# Reading a nanobody interface, mutation by mutation

The starting design is a nanobody set against a mostly helical, acid-rich face of a DUF5615 domain-containing protein from the PVC group. All structures and binding outcomes here are computed predictions, and none has been measured.

Target sequence: MRFIIHGTTASPAIAEALLRHGHKVVSAEEAKIAPDGLPIEFFAACHKAQVDVLTTDAEMADAPFQTPVKFDRSLVFLQLAGGDIEQDDAVDRLFERYKRLTPGRMYTVTETRVKIRQLPGQS

Starting nanobody: EVQLVESGGGLVQAGESLRLSCAASGSNFTYYSMGWYRQPPGKQREGVAAIKSDGRRRYAESVKGRFAISKANAKNTVYLQMNSLRPEDTAVYYCKVRRFDSHYWGQGTQVTVSS

Backbone model:
Amino acid sequence: MRFIIHGTTASPAIAEALLRHGHKVVSAEEAKIAPDGLPIEFFAACHKAQVDVLTTDAEMADAPFQTPVKFDRSLVFLQLAGGDIEQDDAVDRLFERYKRLTPGRMYTVTETRVKIRQLPGQS
Amino acid sequence: EVQLVESGGGLVQAGESLRLSCAASGSNFTYYSMGWYRQPPGKQREGVAAIKSDGRRRYAESVKGRFAISKANAKNTVYLQMNSLRPEDTAVYYCKVRRFDSHYWGQGTQVTVSS
């Protein structure tokens, strides 16, 4: 899977863990994502680039539920209070359980659990 | 039943060293991720160091170069060597082991570093 990593608290450990699980990391430049856009513009750009999203930002993770946007990929929200140790472990826990993520779903990874929620349907 | 017993905590002066041990029983821990977490007074618990089942090690930035994690597979024991201790390292230190969705915590051991 090809992931964009989002969030000011995102550790470099996330990218390392994604690569270790056989995934790729895509830069914002490669995906043609403006650095100062609205969350819905971010998800629309990710849809156009056909990349999956991993974010540490609760507001970004919530955006598809607040405003309609075309985004048919998967969304990962690392809902954690910690840094490198916790974020590395969270990526490991997700991909130990699911080798591939299902499009149209949001995966919330807490310190102990992985929760799954359907993203809003495409209109 | 998985049981974790921490030892090696105590009161020390700044600049001194301590070695924490965590003896794990009730399973074969070859395939577990093992690590140390700490809870400073009035703060949230935070990760300190981890050793993955494949031997990869990770450290919190605040302890890099001062702390070293290791394990003795034959003894099912994980260690934390803490050198150049600072007052801000004062916390309850917890051993944790994890495999898949199974998470096990020790009772915690107090480390107090006086200036």

Numbering is sequential along each chain and follows no antibody scheme. In the binder's framework, Tyr37 rests on target Ile85 and Glu86, and the Gly47 backbone hydrogen-bonds to Glu86. Loops CDR2 and CDR3 form salt bridges, mainly along the target's stretch from Asp88 to Arg97.

Every mutation is in the binder. Each mutant is built on and compared with the reference, the best design so far.

## Mutant 1: arginine 56 to aspartate, arginine 98 to tyrosine

Q: Arg56 (CDR2) lies against target Arg20, while Arg98 (CDR3) salt-bridges target Asp89 and Glu96. Do these mutations weaken predicted binding?

A: Yes, it is weaker. Asp56 hardly reaches Arg20, and Tyr98 only rests on Asp89. The lost salt bridges may outweigh any relief from repulsion.

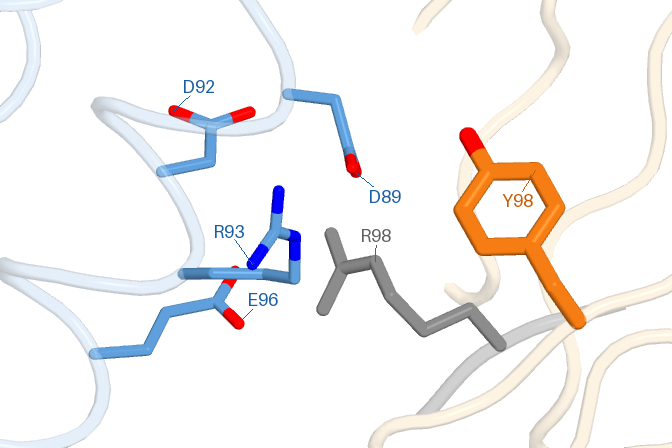
Arginine 98 to tyrosine near Asp89 and Glu96, with the old side chain gray, the new one orange and target residues blue. Only one of the repeated predictions is pictured each time, with dashes for its possible hydrogen bonds; the text counts only contacts that most of the models share.

## Mutant 2: aspartate 101 to proline

Q: Asp101 (CDR3) salt-bridges target Arg97. Tell me whether this mutation affects predicted binding.

A: It seems to: binding weakens. Pro101 makes no lasting contact. Proline cannot pair with a charge and may also constrain the loop.

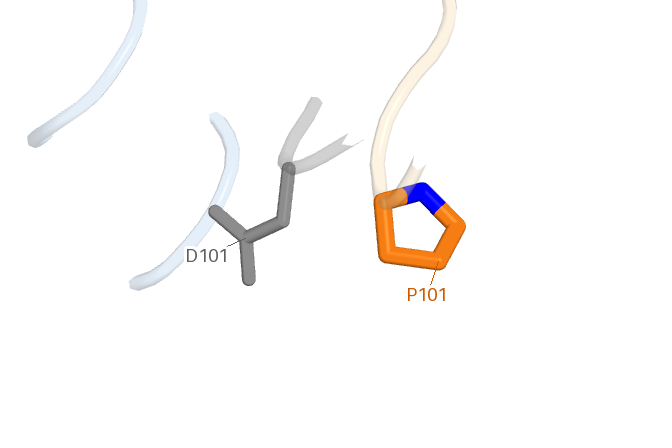
Aspartate 101 to proline, with the old binder overlaid on the new pose and no target residue near enough to draw.

## Mutant 3: lysine 52 to leucine, arginine 56 to serine, arginine 58 to valine

Q: In CDR2, Lys52 pairs with target Asp88, Asp89 and Asp92, Arg56 meets target Arg20, and Arg58 pairs with target Glu16 and Asp88. Is predicted binding worse or better?

A: Much worse, with no reliable placement on the target. Removing three positive charges probably leaves the aspartate cluster short of partners.

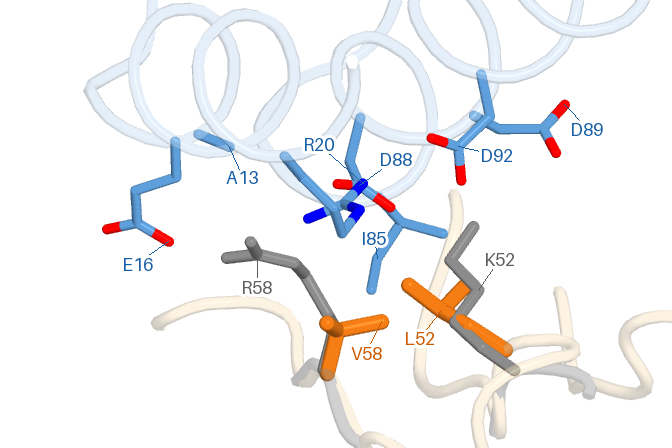
Arginine 58 to valine and lysine 52 to leucine, overlaid on the earlier pose near target Asp88, Asp89 and Asp92.

## Mutant 4: arginine 98 to isoleucine, phenylalanine 100 to leucine

Q: In CDR3, Arg98 bridges target Asp89 and Glu96, and Phe100 grazes target Arg93 and Glu96. Is this mutant expected to bind more weakly?

A: Yes, far more weakly, and its position is uncertain. Isoleucine cannot replace arginine's charge pairs, a plausible cause, though Leu100 may contribute.

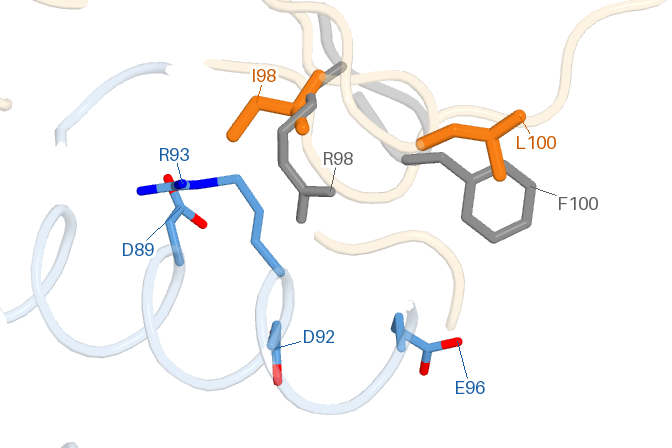
Arginine 98 to isoleucine and phenylalanine 100 to leucine near target Asp89, Arg93 and Glu96.

## Mutant 5: serine 33 to arginine, lysine 52 to proline

Q: Ser33 (CDR1) has no stable contact, while Lys52 pairs with target Asp88, Asp89 and Asp92. Tell me whether these mutations alter modelled binding.

A: They seem to: binding improves, and this becomes the reference. Arg33 takes over all three salt bridges, while Pro52 just brushes Asp92. Arginine's broad charged tip may suit the cluster better, though neither mutation is tested alone.

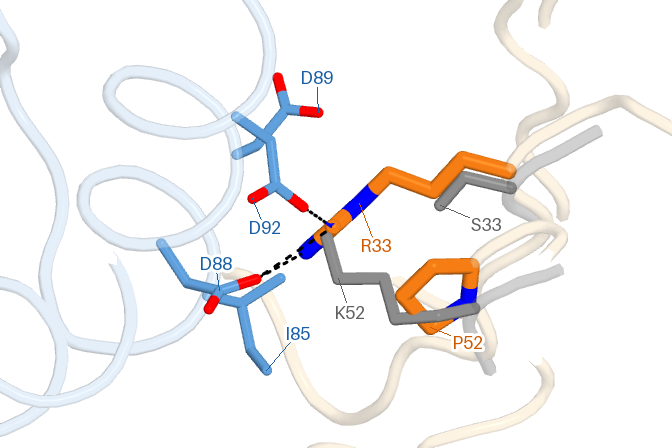
Serine 33 to arginine and lysine 52 to proline near target Asp88, Asp89 and Asp92.

## Mutant 6: phenylalanine 100 to leucine, aspartate 101 to leucine, histidine 103 to glutamine

Q: In CDR3, Phe100 rests on target Glu96, Asp101 now only skims target Arg97 and Thr112, and His103 hydrogen-bonds to Thr112's backbone. Is computed binding worse or better?

A: Worse. Leu100 adds a backbone hydrogen bond to Glu96, but Leu101 scarcely meets Arg97 and Gln103 loses contact. The lost charge or histidine bond could be responsible.

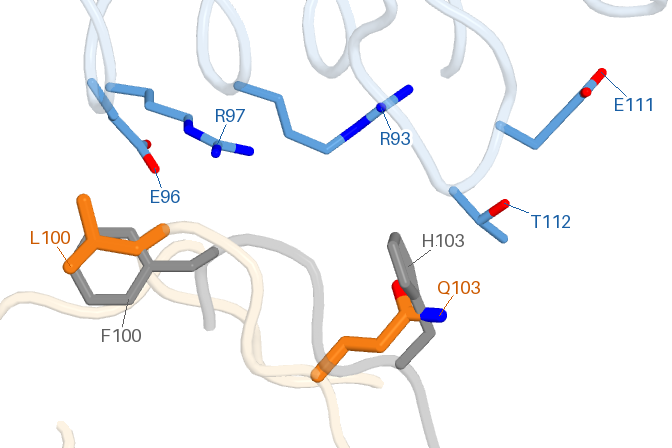
Phenylalanine 100 to leucine and histidine 103 to glutamine near target Glu96 and Thr112.

## Mutant 7: arginine 33 to tyrosine, lysine 96 to asparagine

Q: Arg33 pairs with the target's three aspartates, and the binder's Lys96 (CDR3) grazes target Asp89. Do these mutations weaken predicted binding?

A: Yes, it is weaker. Tyr33 covers the cluster and hydrogen-bonds to Asp88 and Asp89's backbone, while Asn96 makes no stable contact. Neutral contacts seem a poor substitute for charge here.

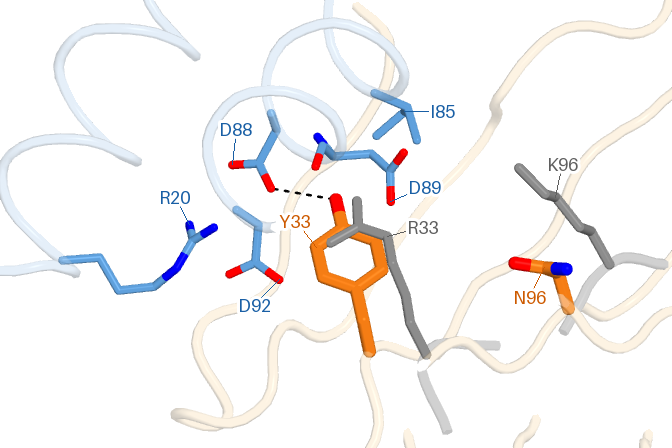
Arginine 33 to tyrosine and lysine 96 to asparagine near target Asp88, Asp89 and Asp92.

## Mutant 8: tyrosine 59 to phenylalanine

Q: Tyr59 (CDR2) lightly touches target Asp84 and Ile85. Tell me whether this mutation affects predicted binding.

A: It doesn't appear to, so the reference stays. Phe59 sits the same way, suggesting that the hydroxyl contributes little.

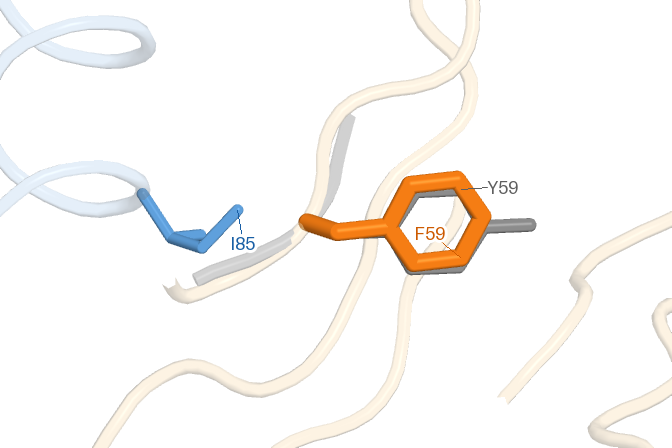
Tyrosine 59 to phenylalanine beside target Ile85.

## Mutant 9: arginine 33 to lysine, aspartate 54 to lysine, arginine 98 to glutamine

Q: Arg33 holds the target's aspartate cluster, Asp54 (CDR2) brushes target Arg20, and Arg98 bridges target Asp89 and Glu96. Is modelled binding worse or better?

A: Much worse, and the binder shifts. Lys33 keeps the salt bridges, Lys54 stays marginal, and Gln98 only hydrogen-bonds to Glu96. Neutralizing position 98 is one likely cost.

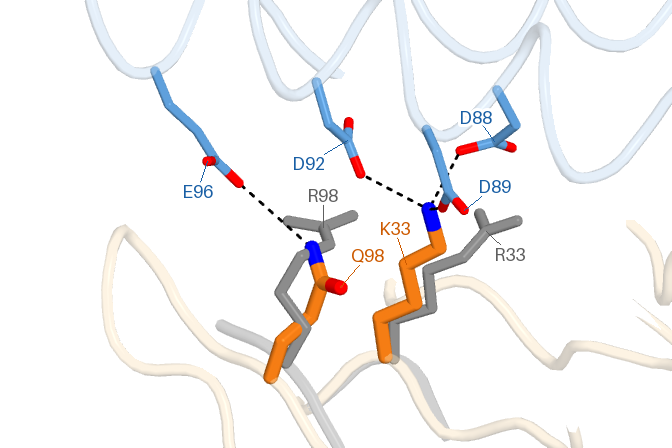
Arginine 33 to lysine and arginine 98 to glutamine near target Asp89 and Glu96, with the old binder overlaid on the new pose.

## Mutant 10: arginine 33 to glutamate, arginine 56 to tyrosine, arginine 58 to threonine

Q: Arg33 and Arg58 both pair with target Asp88, and Arg56 skims target Arg20. Is this mutant predicted to be a weaker binder?

A: Yes, far weaker, with no dependable binding position. Glu33 would face three aspartates, so repulsion is a likely contributor.

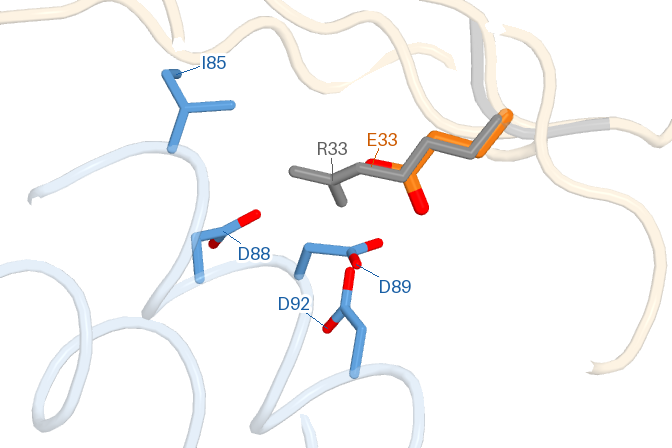
Arginine 33 to glutamate, overlaid on the earlier pose near target Asp88, Asp89 and Asp92.

## Mutant 11: arginine 98 to threonine

Q: Arg98 lies along target Arg93 and pairs with Asp89 and Glu96. Tell me whether this mutation changes computed binding.

A: It seems to: binding weakens sharply, and no convincing complex emerges. This single mutation isolates Arg98's importance. Threonine presumably lacks the reach and charge to link the two acids.

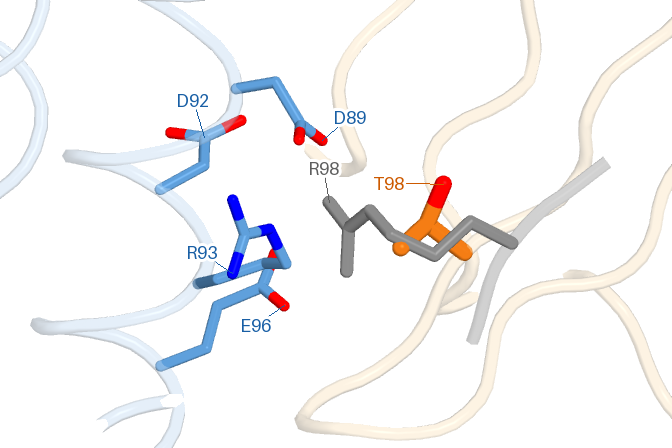
Arginine 98 to threonine near target Asp89, Arg93 and Glu96.

## Mutant 12: arginine 33 to lysine, tyrosine 59 to isoleucine, aspartate 101 to leucine

Q: Arg33 engages the target's aspartates, while Tyr59 and Asp101 graze target Ile85 and Arg97, respectively. Is predicted binding worse or better?

A: Much worse, and the binder cannot be placed reliably. Lysine may be an inadequate stand-in for arginine, but the three effects cannot be separated.

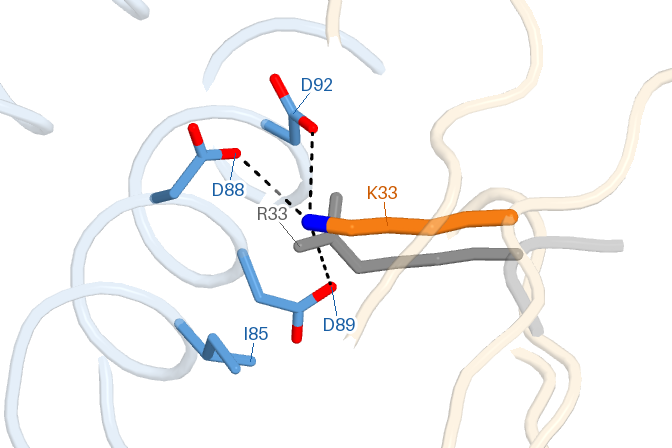
Arginine 33 to lysine near target Asp88, Asp89 and Asp92.

## Mutant 13: arginine 33 to lysine, proline 52 to valine

Q: Arg33 bridges target Asp88, Asp89 and Asp92, and Pro52 brushes Asp92. Do these mutations weaken expected binding?

A: Yes, greatly. Lys33 keeps Asp89 and Asp92 but misses Asp88, and Val52 leans on target Arg20. Lysine's smaller tip may span the cluster less reliably, or the loop may need proline.

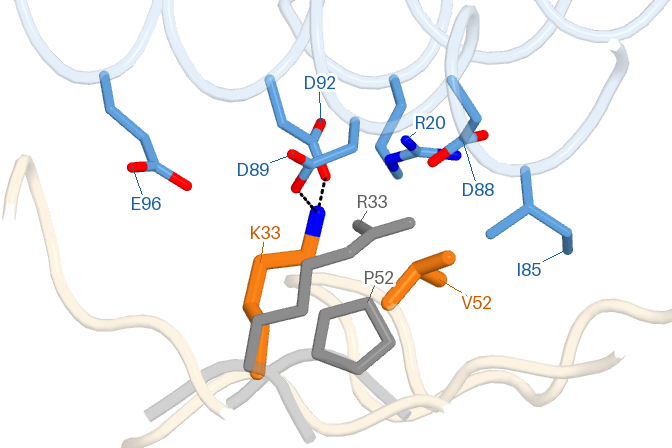
Arginine 33 to lysine and proline 52 to valine near target Arg20, Asp88, Asp89 and Asp92.

## Mutant 14: arginine 58 to valine

Q: Arg58 pairs with target Asp88 but sits near the target's positive Arg20. Tell me whether this mutation affects predicted binding.

A: It seems to: binding improves, giving a new reference. Val58 nestles against target Ile85 and Asp88, and the binder's Arg56 now pairs with Asp88 and Asp92. Hydrophobic contact and reduced repulsion probably help. Valine also appears in mutant 3, so context seems to matter.

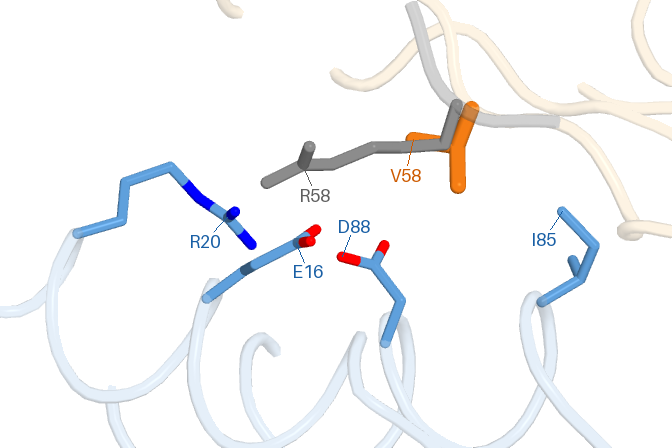
Arginine 58 to valine near target Arg20, Ile85 and Asp88.

## Mutant 15: methionine 34 to leucine, aspartate 54 to serine, arginine 56 to serine

Q: Met34 (CDR1) makes no stable contact, Asp54 grazes target Arg20, and Arg56 presses on Arg20 while pairing with target Asp88 and Asp92. Is modelled binding worse or better?

A: Better, so this becomes the reference. Leu34 stays off the target, Ser54 and Pro52 settle against Arg20, and Ser56 skims it. Less crowding of positive charge may offset the lost salt bridges, but no single mutation can take the credit.

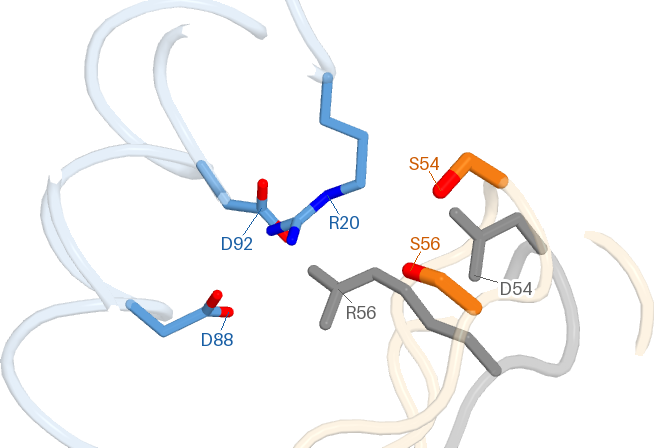
Arginine 56 to serine and aspartate 54 to serine near target Arg20, Asp88 and Asp92.

## Mutant 16: arginine 33 to phenylalanine, serine 53 to proline, phenylalanine 100 to leucine

Q: Arg33 pairs with the target's aspartates, Ser53 (CDR2) has no lasting contact, and Phe100 rests on target Glu96. Is this mutant computed to bind more weakly?

A: Yes, far more weakly. Phe33 covers the aspartates, Pro53 grazes Asp92, and Leu100 meets Glu96 and Arg97. Covering acids with an uncharged ring is probably costly, despite new salt bridges from the binder's Lys96 and Arg98.

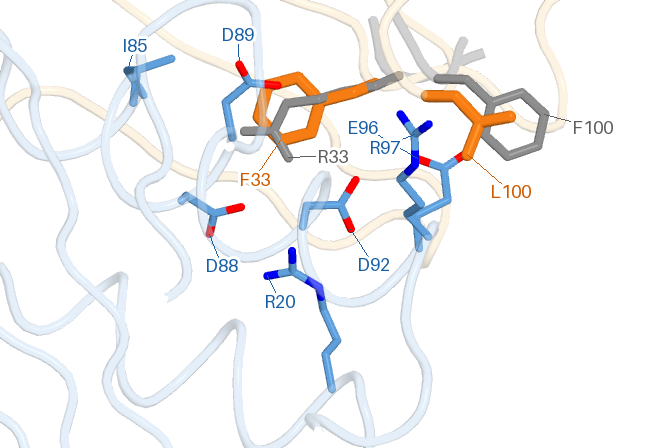
Arginine 33 to phenylalanine and phenylalanine 100 to leucine near target Asp88, Asp89, Asp92 and Glu96.

## Mutant 17: proline 52 to leucine, valine 58 to isoleucine

Q: Pro52 lies against target Arg20, and Val58 against target Ile85 and Asp88. Tell me whether these mutations alter predicted binding.

A: They seem to: binding weakens. Both larger residues keep the same partners, while Phe100 loses its contact with target Glu96. The contacts offer no clear explanation.

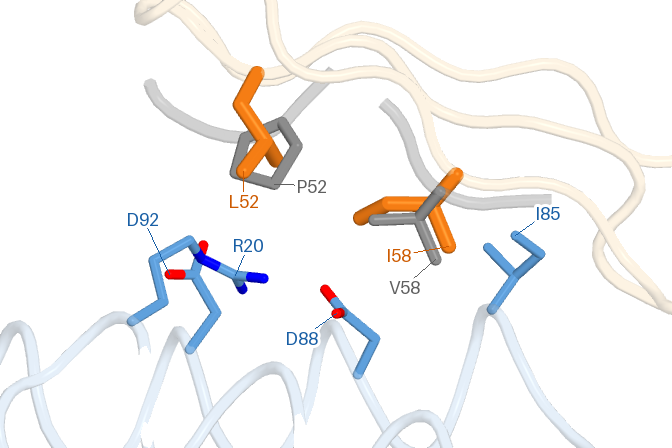
Valine 58 to isoleucine and proline 52 to leucine near target Arg20, Ile85 and Asp88.

## Mutant 18: phenylalanine 100 to leucine, histidine 103 to glutamine

Q: Phe100 rests on target Glu96, and His103 now only brushes target Arg93, Glu111 and Thr112. Is predicted binding worse or better?

A: Neither; it is about the same, and the reference stays. Leu100 grazes Glu96 and Gln103 loses contact, suggesting that both positions are peripheral in this design.

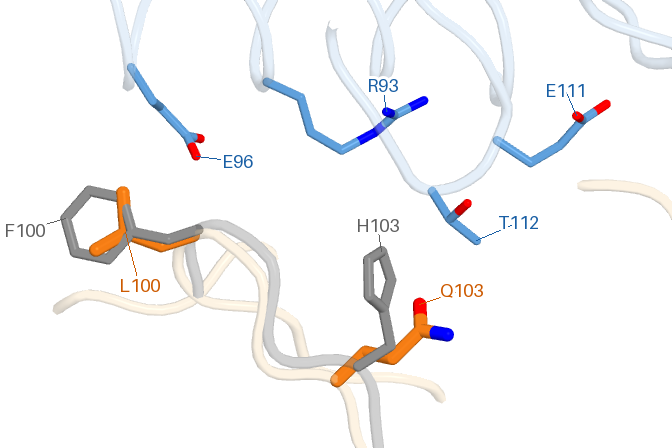
Phenylalanine 100 to leucine and histidine 103 to glutamine near target Arg93, Glu96, Glu111 and Thr112.

## What this target wants

The best design is mutant 15, which also carries the mutations of mutants 5 and 14. It is predicted to bind far better than the start, with a confidently modelled interface.

Its sequence: EVQLVESGGGLVQAGESLRLSCAASGSNFTYYRLGWYRQPPGKQREGVAAIPSSGSRVYAESVKGRFAISKANAKNTVYLQMNSLRPEDTAVYYCKVRRFDSHYWGQGTQVTVSS

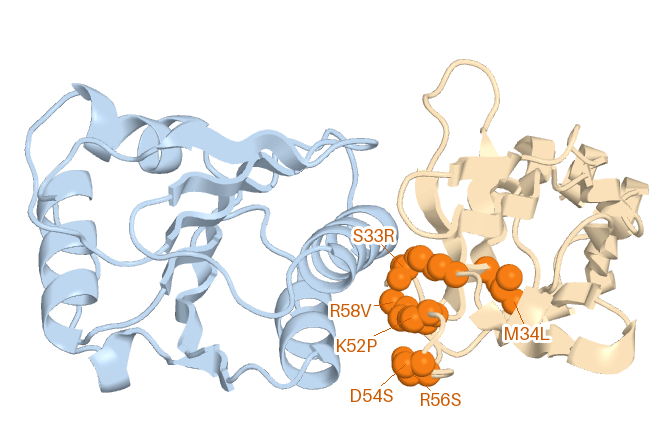
The final complex, with the target pale blue, the binder pale orange and side chains that differ from the start as orange spheres.

The predictions favor two well-placed binder arginines: Arg33 facing target Asp88, Asp89 and Asp92, and Arg98 linking Asp89 to Glu96. Every mutant that replaces either fares worse, even with lysine at 33, though only Arg98 is replaced alone.

Around them, they favor a compact hydrophobic Val58 against target Ile85, small neutral residues at 52, 54 and 56 beside target Arg20, and Asp101 opposite target Arg97. Framework Tyr37, Gly47 and Glu61 contact target Asp84 to Glu86 but are never varied. Conservative changes at binder positions 59, 100 and 103 appear tolerated.

The predictions argue against leaving the aspartate cluster without a positive partner, crowding arginines beside Arg20, putting proline at 101, or enlarging positions 52 and 58 together.